# Side-chain changes in a minibinder for a zeta toxin domain-containing protein

The target was a zeta toxin domain-containing protein from Candidatus Colimorpha enterica, possibly just one domain of it.

Target sequence: MKRFTIIAGINGAGKTSLYHVLKNSEDLGERVNIDELAKKFGGNDDPYANIHAGRTAMEMISDFISMGVSFHIETTLPGAAIIRQINAAKQAGFTVALYFVGVDDIQVAIERVHRRMANGGHGIGDSFIIKRFSQLTRNLRAVLPLCDEAILFDNTVKFRQIAVLENKRLIDCDRDLPYWFINLLDELPD

Starting binder sequence: MKNLSEEEERKLMQEILDVAYQFFLDKREDSLVEFVKAYAKLDGLEISDESVQKYIDEYEKLFD

Predicted complex (target, then binder):
């Protein structure tokens, strides 16, 4: 069965931990990896390489959908393209799976980004993290009903699975639910 | 520079912002405005910071 897998979460939420869980237990298909593509065009420090990588990634996604090839992407979910890509994949007969990791405390995500900066990573300003947190929760509300399968994780204290959805229906959830998930349930049409 | 119609310019800006939002918000140290300007310039469009910010603001309203 052809699958489009979306690995999602705000920067600092734990997408790397999520990828490691999925890599061992799911067929993720082809990887659309912006860093690997940018290397082909001259590396991550070259703004033209990043631009060419981005165009190539969009073409690869369109091609995988048209060819019926399973693939996955990583994203923070803000943006218009993901919704169009989900709809195109569904029309082409893909199963669309969302794997999302959230946090209740934006300060946790900020501190994790700052730890990365201290270890030689590139910095992202606190205002961008806060803005993307707000945009993410709004965009998750739009995306989640479009997905055939979803597994939601929380990483406020430590990484844990909290919910499983199939065809927009909650199949299973943890007893101890984070506030962001309770708010999400209150605003879903079902 | 290319002579783009208003409609063609909007279409190019949406393409650029789709790429930026899907792949590069996590990885940027520079402003989003500078990424968009560099991308537009590769396609032959010189565009002001103010115009880019206007397109960004419009793009973000799609999700409010």
């Amino acid at each position: 069965m052809k699958r489009f897998t979306i690995i999602a979460g705000i920067n600092g939420a734990g997408k790397t931990s999520l990828y490691h869980v999925l890599k061992n237990s799911e067929d993720l298909g082809e990887r659309v990896n912006i860093d690997e593509l940018a290397k082909k065009f001259g590396g991550n420090d070259d703004p033209y390489a990043n631009i060419h990588a981005g165009r190539t990634a969009m073409e690869m996604i369109s091609d995988f959908i048209s060819m019926g090839v399973s693939f996955h992407i990583e994203t923070t979910l803000p943006g218009a393209a993901i919704i169009r890509q989900i709809n195109a994949a569904k029309q082409a007969g893909f199963t669309v799976a969302l794997y999302f990791v959230g946090v209740d405390d934006i300060q946790v995500a900020i501190e994790r980004v700052h730890r990365r900066m201290a270890n030689g990573g590139h910095g992202i300003g606190d205002s961008f993290i806060i803005k993307r947190f707000s945009q993410l929760t709004r965009n998750l509300r739009a995306v989640l009903p479009l997905c055939d399968e979803a597994i939601l994780f929380d990483n406020t204290v430590k990484f844990r699975q909290i919910a499983v959805l199939e065809n927009k229906r909650l199949i299973d959830c943890d007893r101890d639910l984070p506030y962001w998930f309770i708010n999400l349930l209150d605003e879903l049409p079902d | 520079m290319k002579n783009l119609s208003e409609e063609e310019e909007r279409k190019l800006m949406q393409e650029i912002l789709d790429v930026a939002y899907q792949f590069f918000l996590d990885k940027r140290e520079d402003s989003l405005v500078e990424f968009v300007k560099a991308y537009a310039k590769l396609d032959g469009l010189e565009i002001s910071d103010e115009s880019v910010q206007k397109y960004i603001d419009e793009y973000e309203k799609l999700f409010d």

All structures and binding effects here were predicted by computation, and none was measured.

## Q22D/K27R

In the binder's first helix, Q22 lay against target M58 and hydrogen-bonded to target Q85, while K27 touched target I34 and formed a salt bridge with target D35. Replacing both was predicted to be harmful, so the starting design stayed.

D22 kept the M58 contact but lost the hydrogen bond. R27 kept the salt bridge and traded I34 for target H122. A short, charged aspartate may have been a poor substitute for glutamine beside a methionine, though either change could have been responsible.

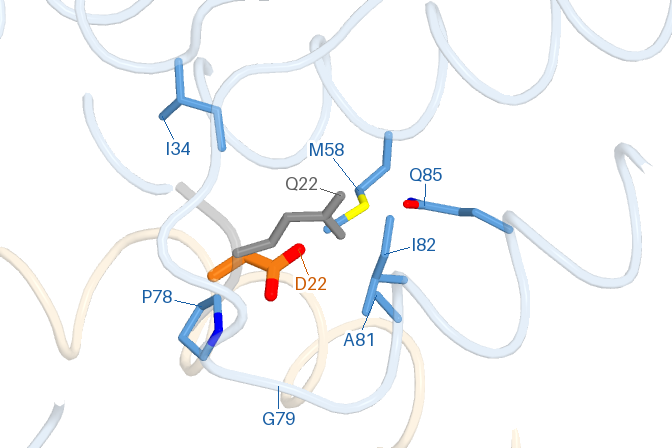
Q22D near target M58 and Q85, with the old side chain in gray, the new one in orange and target residues in blue. In every panel, a dashed line is a polar contact in that particular model; some don't hold up in repeat predictions, and the text doesn't count them.

## F24M

Binder F24, also in the first helix, rested on target I34 and N50. Methionine in its place was predicted to be harmless, but brought no gain and was not kept.

M24 reached the same residues, which suggested that a flexible hydrophobic chain could fill this space about as well as a ring.

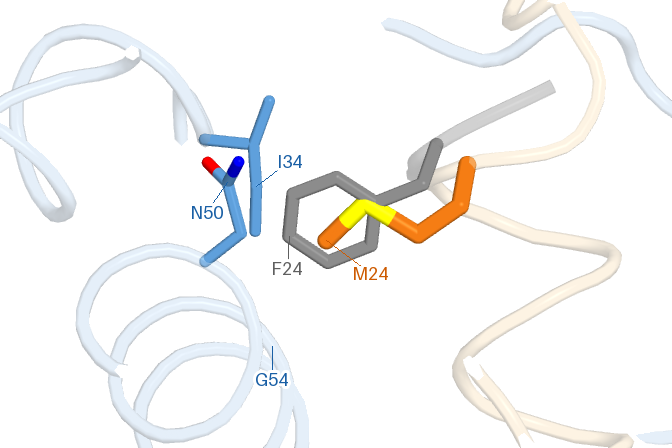
F24M beside target I34, N50 and G54.

## D26Q/E60D

Binder D26 sat against target T76. E60, in the binder's third helix, made a salt bridge with target K131 and a hydrogen bond with target Q135. With both changed, the modelled interaction stayed about the same, and the starting design remained the best so far.

Q26 still touched T76. D60 gave up Q135 but paired with target K131 and R132, so keeping a negative charge beside these basic residues may have mattered more than side-chain length.

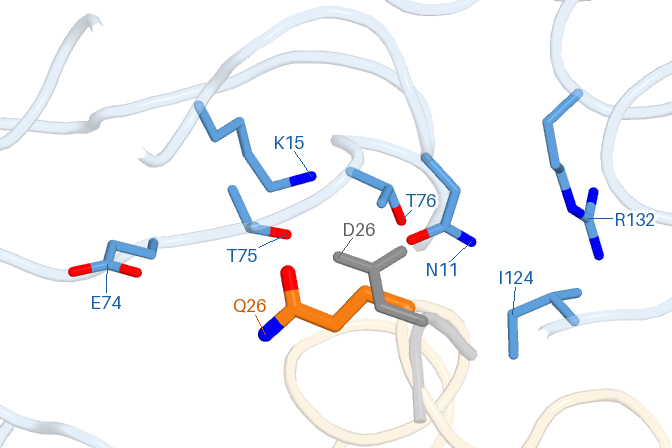
D26Q with target T75, T76 and R132 among its neighbors.

## F24Y/E60Q

This candidate added a hydroxyl to binder F24, the neighbor of target I34 and N50, and neutralized binder E60, the partner of target K131 and Q135. The calculation disfavored it.

Y24 hydrogen-bonded to the N50 backbone but left I34, and Q60 had no lasting contact. Binder Y21 also came away from target P78 and G79. The missing salt bridge and reduced packing were both plausible costs.

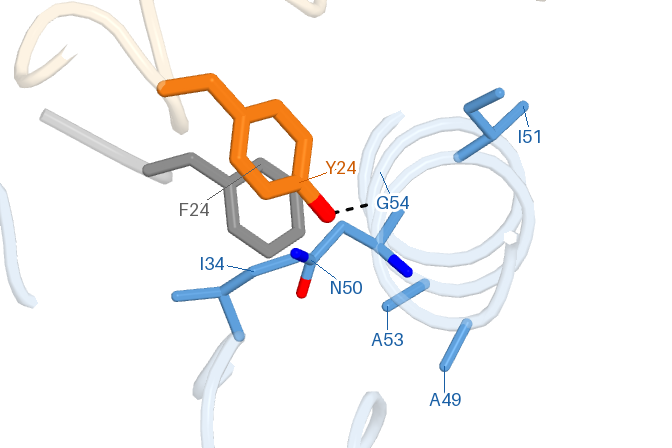
F24Y near target I34, N50 and G54.

## E29N/Y59S

Binder E29, in the loop after the first helix, only grazed target G123. Y59, in the third helix, covered target G79 and A80 and hydrogen-bonded to the A80 backbone. Changing the pair was predicted to diminish binding.

Neither new residue held on to the target. Y59S was the likelier cause: glycine and alanine leave a shallow surface that a broad ring can cover and a small serine can hardly reach.

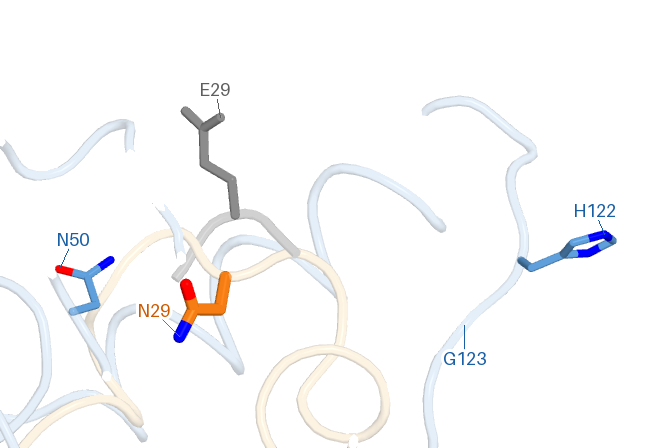
E29N with target N50, H122 and G123.

## D26R/E60W

Two binder acids were replaced: D26, which touched target T76, and E60, which engaged target K131 and Q135. The modelled interaction got weaker.

R26 merely brushed target N11, and W60 made only glancing contact around target P78, G79, R138 and N139. Binder F63 picked up target I83 and A142, but this apparently did not offset the lost contacts. The extra net positive charge may also have suited this basic region poorly.

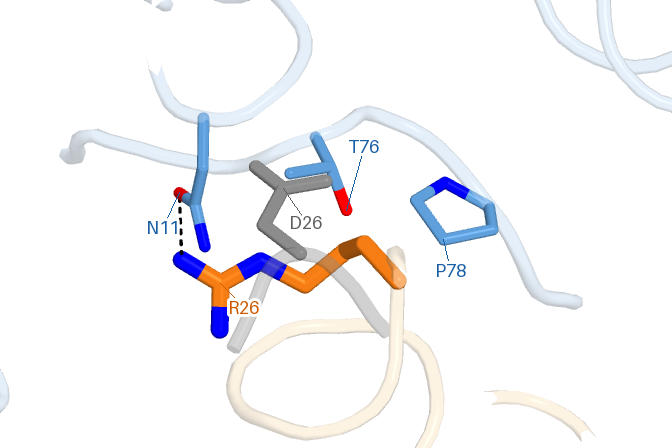
D26R near target N11, T76 and P78, with the old binder laid onto the new pose.

## L4Y

L4, in the loop at the binder's N-terminus, had no persistent contact with the target. Tyrosine there was predicted to be helpful, and this candidate became the best design so far.

Y4 did not engage the target either, so the contacts did not explain the gain. Later candidates all carried L4Y and were compared with a model whose contacts differed somewhat from the starting ones.

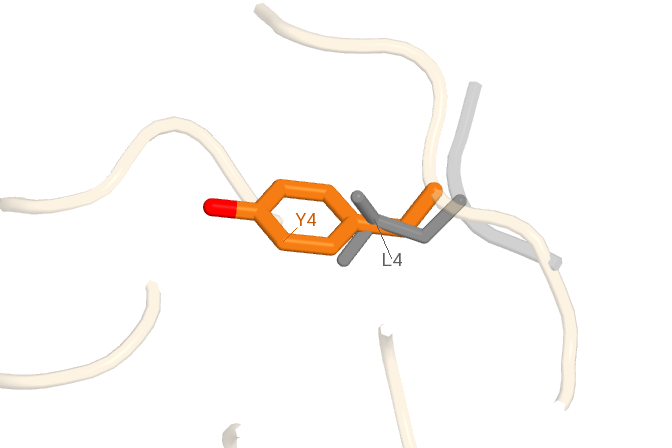
L4Y, with no target residue close enough to be drawn.

## L42E

In the binder's second helix, L42 nestled against target Y48 and I51. A change to glutamate was predicted to be harmful and was dropped.

E42 retained Y48 but lost I51, and binder F35 lost I51 too. Since this change came alone, it was good evidence about the position: a carboxylate probably disrupted the hydrophobic cluster around the isoleucine.

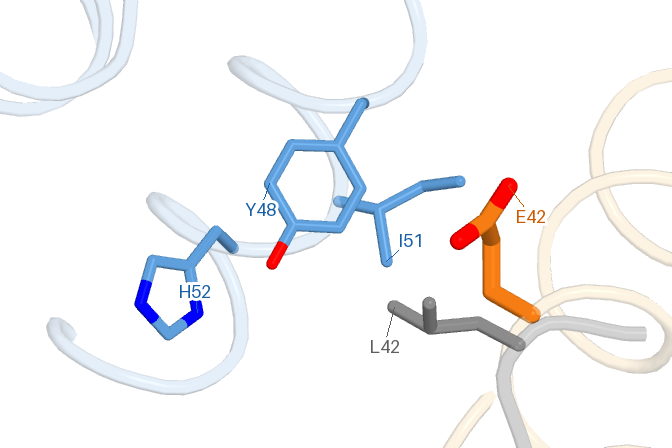
L42E facing target Y48, I51 and H52.

## Q22E/A38L

Binder Q22 touched target M58, hydrogen-bonded to target Q85 and had a backbone hydrogen bond with target T75. A38, in the second helix, only just reached target I51. This combination was disfavored by the calculation.

L38 spread across target P47, Y48 and I51. E22 bonded to T75 and met target P78, but abandoned M58 and Q85. Because the leucine added packing, the acid at 22 looked the likelier liability, echoing the candidate with Q22D.

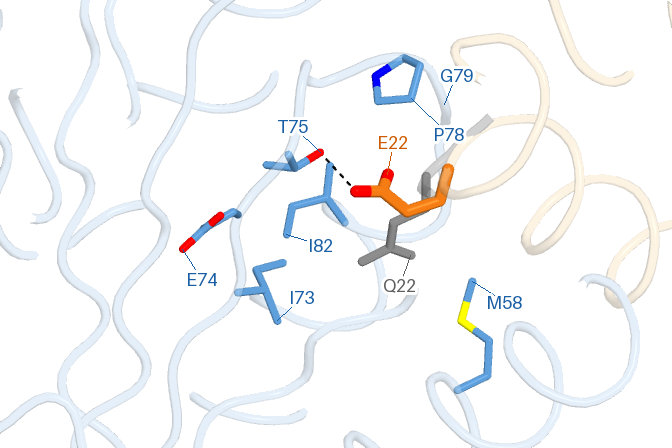
Q22E among target M58, T75 and P78.

## Q22E/L42E

Glutamate replaced both binder Q22, the partner of target M58, T75 and Q85, and binder L42, which leaned on target Y48 and I51. The modelled interaction got much weaker.

E22 again shifted to T75 and P78, while E42 only skimmed target Y48, I51 and H52. The drop was larger than with L42E alone, suggesting that Q22E carried a cost of its own, at least in this combination.

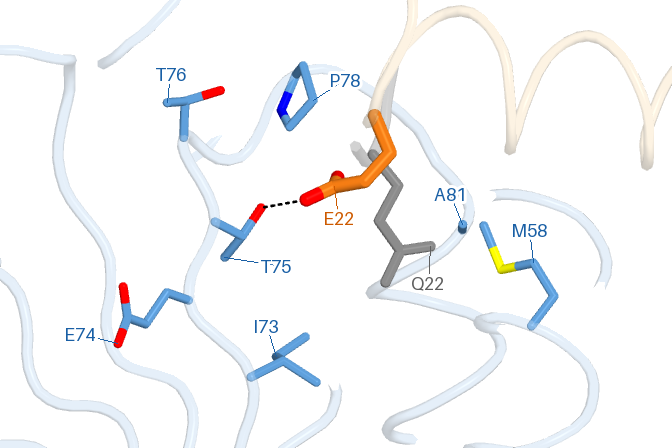
Q22E with target M58, T75, T76 and P78 nearby.

## L25Y/K27Q

In the first helix, binder L25 contacted target P78 and R132, and binder K27 formed its salt bridge with target D35. Changing both left predicted binding essentially level, and the L4Y design stayed.

Y25 kept P78 and added packing and a hydrogen bond with target Q135. Q27 lost the salt bridge and lay loosely near R132. A gain and a loss may have cancelled, or neither may have mattered much.

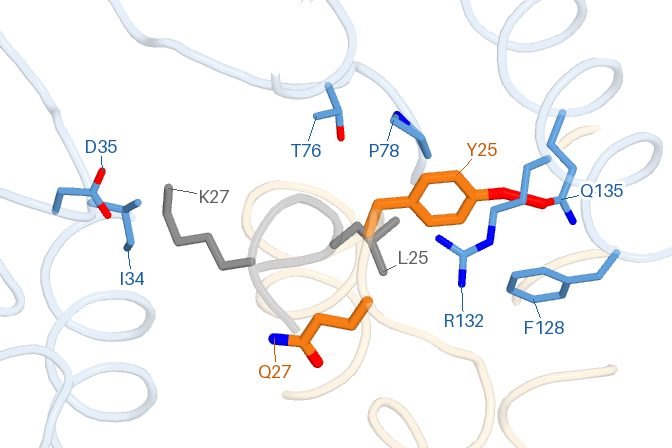
L25Y and K27Q with target D35, P78, R132 and Q135.

## V19T/E60A

Binder V19, in the first helix, fitted against target G54 and M58. Binder E60 bridged to target K131 and R132 and hydrogen-bonded to target Q135. The two changes together were predicted to diminish binding.

T19, similar in shape to valine, kept the same neighbors, whereas A60 made no stable contact. Every candidate that had removed the acid at 60 had lost ground, which pointed to that charge, though threonine's hydroxyl in a nonpolar spot could have contributed.

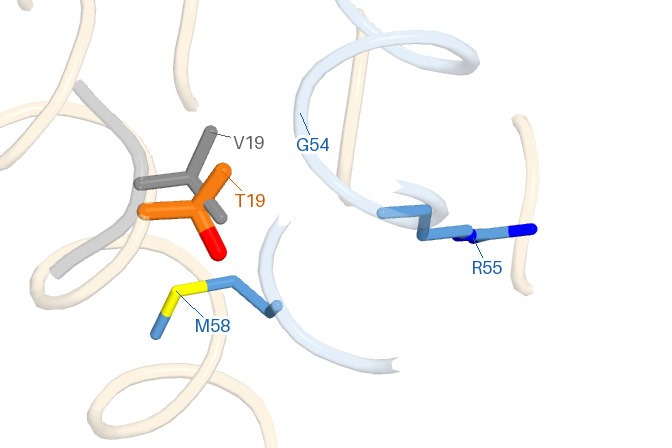
V19T against target G54, R55 and M58.

## E29F/L62Q

Binder E29 now lay against target F128, and L62, in the third helix, was in faint contact with target A80. The calculation disfavored changing them.

F29 made only marginal contact with F128, so placing one aromatic near another produced no firm packing. Q62 actually settled onto A80. The looser loop contact may have been the cost, but the two effects could not be separated.

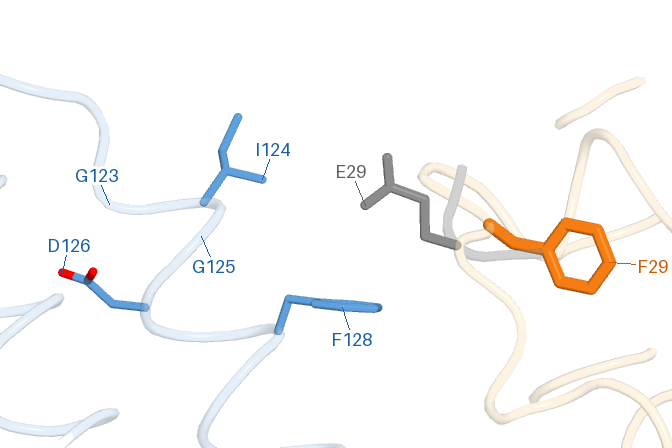
E29F beside target G123, I124 and F128.

## V19F/E29V

This candidate enlarged binder V19, which sat on target G54 and M58, and put valine in place of binder E29, next to target F128. It was predicted to be very harmful.

The binder could not be placed on the target with confidence, so no new contacts could be read. A glycine in a helix lets a partner approach closely, and a phenyl ring may have been too large for the space that valine and threonine had occupied. E29V could also have played a part.

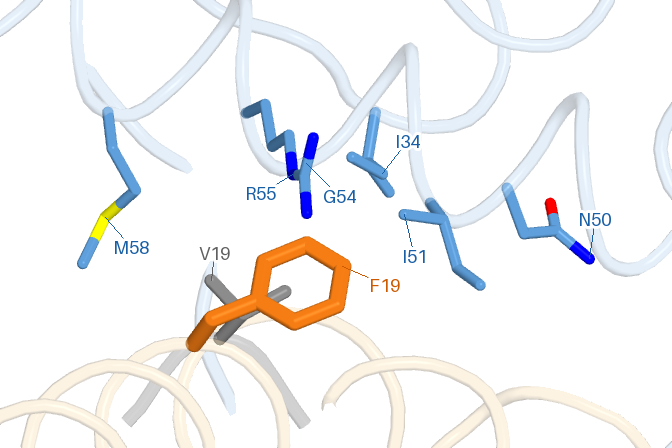
V19F with target I51, G54 and M58 around it.

## K27E

This change reversed the charge of binder K27, the salt-bridge partner of target D35. It was predicted to be harmless, though no improvement, and was not carried forward.

E27 lost the bridge and made only a passing contact with target F128. Together with the K27Q candidate, this suggested that the D35 pairing contributed little, as often happens when water competes for charged groups.

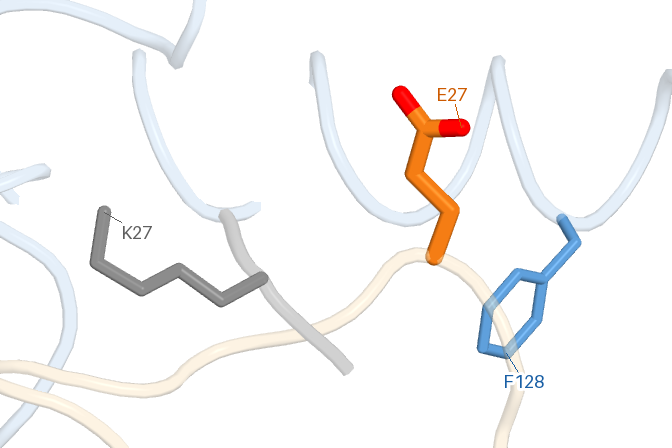
K27E and target F128, with the old binder superimposed on the new pose.

## F24L/E29Y

Binder F24 covered target I34, N50 and G54, while binder E29 rested on target F128. With these two changes, the modelled interaction weakened.

L24 retained only N50, and Y29 moved to target P47. Leucine may have lacked the reach of phenylalanine or methionine. However, every candidate that altered E29 had also fared worse, so the blame remained uncertain.

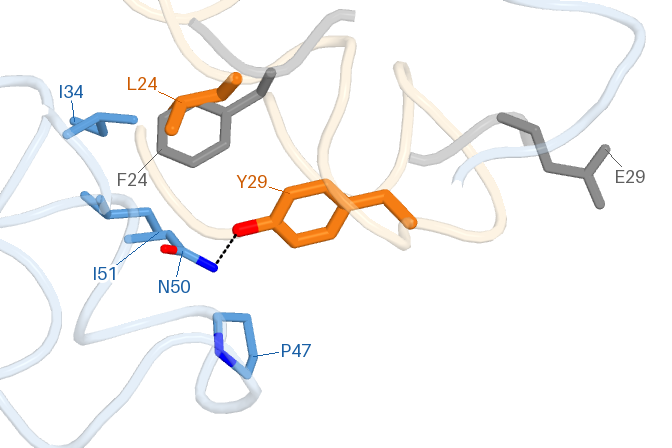
F24L and E29Y near target I34, P47, N50 and I51, with the old binder overlaid on the new pose.

## S31A/A38L

Binder S31, in the loop before the second helix, had no regular target contact, and binder A38 barely reached target I51. This pair was predicted to boost binding and was kept.

A31 stayed clear of the target, while L38 contacted target P47, Y48 and I51, extending the hydrophobic cluster of binder F35 and L42. That packing was the likeliest source of the gain, and its earlier benefit may have been masked by Q22E. An indirect effect of S31A could not be excluded.

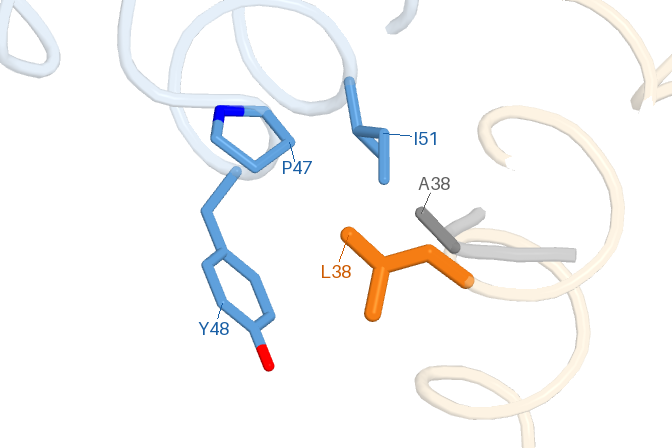
A38L against target P47, Y48 and I51.

## The final design

The best design overall was L4Y/S31A/A38L. It was predicted to bind better than the starting design, with a confidently modelled interface.

Final binder sequence: MKNYSEEEERKLMQEILDVAYQFFLDKREDALVEFVKLYAKLDGLEISDESVQKYIDEYEKLFD

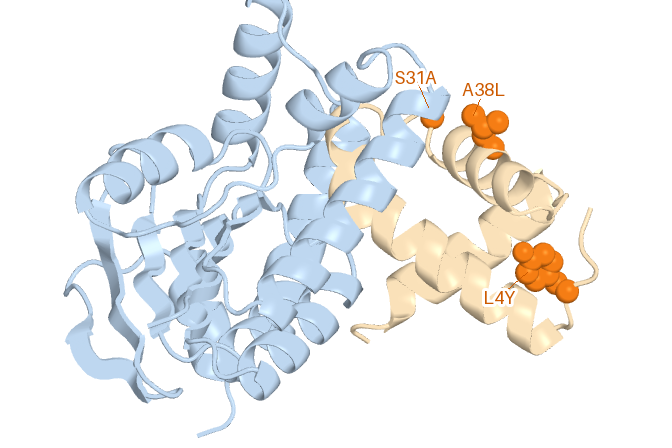
The whole final complex, with the target in pale blue, the binder in pale orange and the side chains that differ from the start as orange spheres.

## What this target wants from a binder

The predictions favored hydrophobic coverage of target P47, Y48 and I51, supplied by binder F35, L38, Y39 and L42, and disfavored an acid at 42. Along the first helix, they favored a compact residue at 19 facing target G54 and M58, neutral glutamine at 22, and phenylalanine or methionine at 24. Binder Y21 and F23 also packed into the interface, and D18, D43 and D64 paired with target arginines, but none of these was varied.

Elsewhere, the predictions favored keeping binder Y59 over target G79 and A80, an acid at 60 near target K131 and R132, and E29 beside target F128. The charge at binder position 27 appeared dispensable, and Y4 helped for no visible reason.

The changes to avoid, according to the calculations, were acids at 22 or 42, bulk at 19, a small residue at 59 and loss of the acids at 29 or 60. The warning about 42 was the firmest, because the others came from paired changes.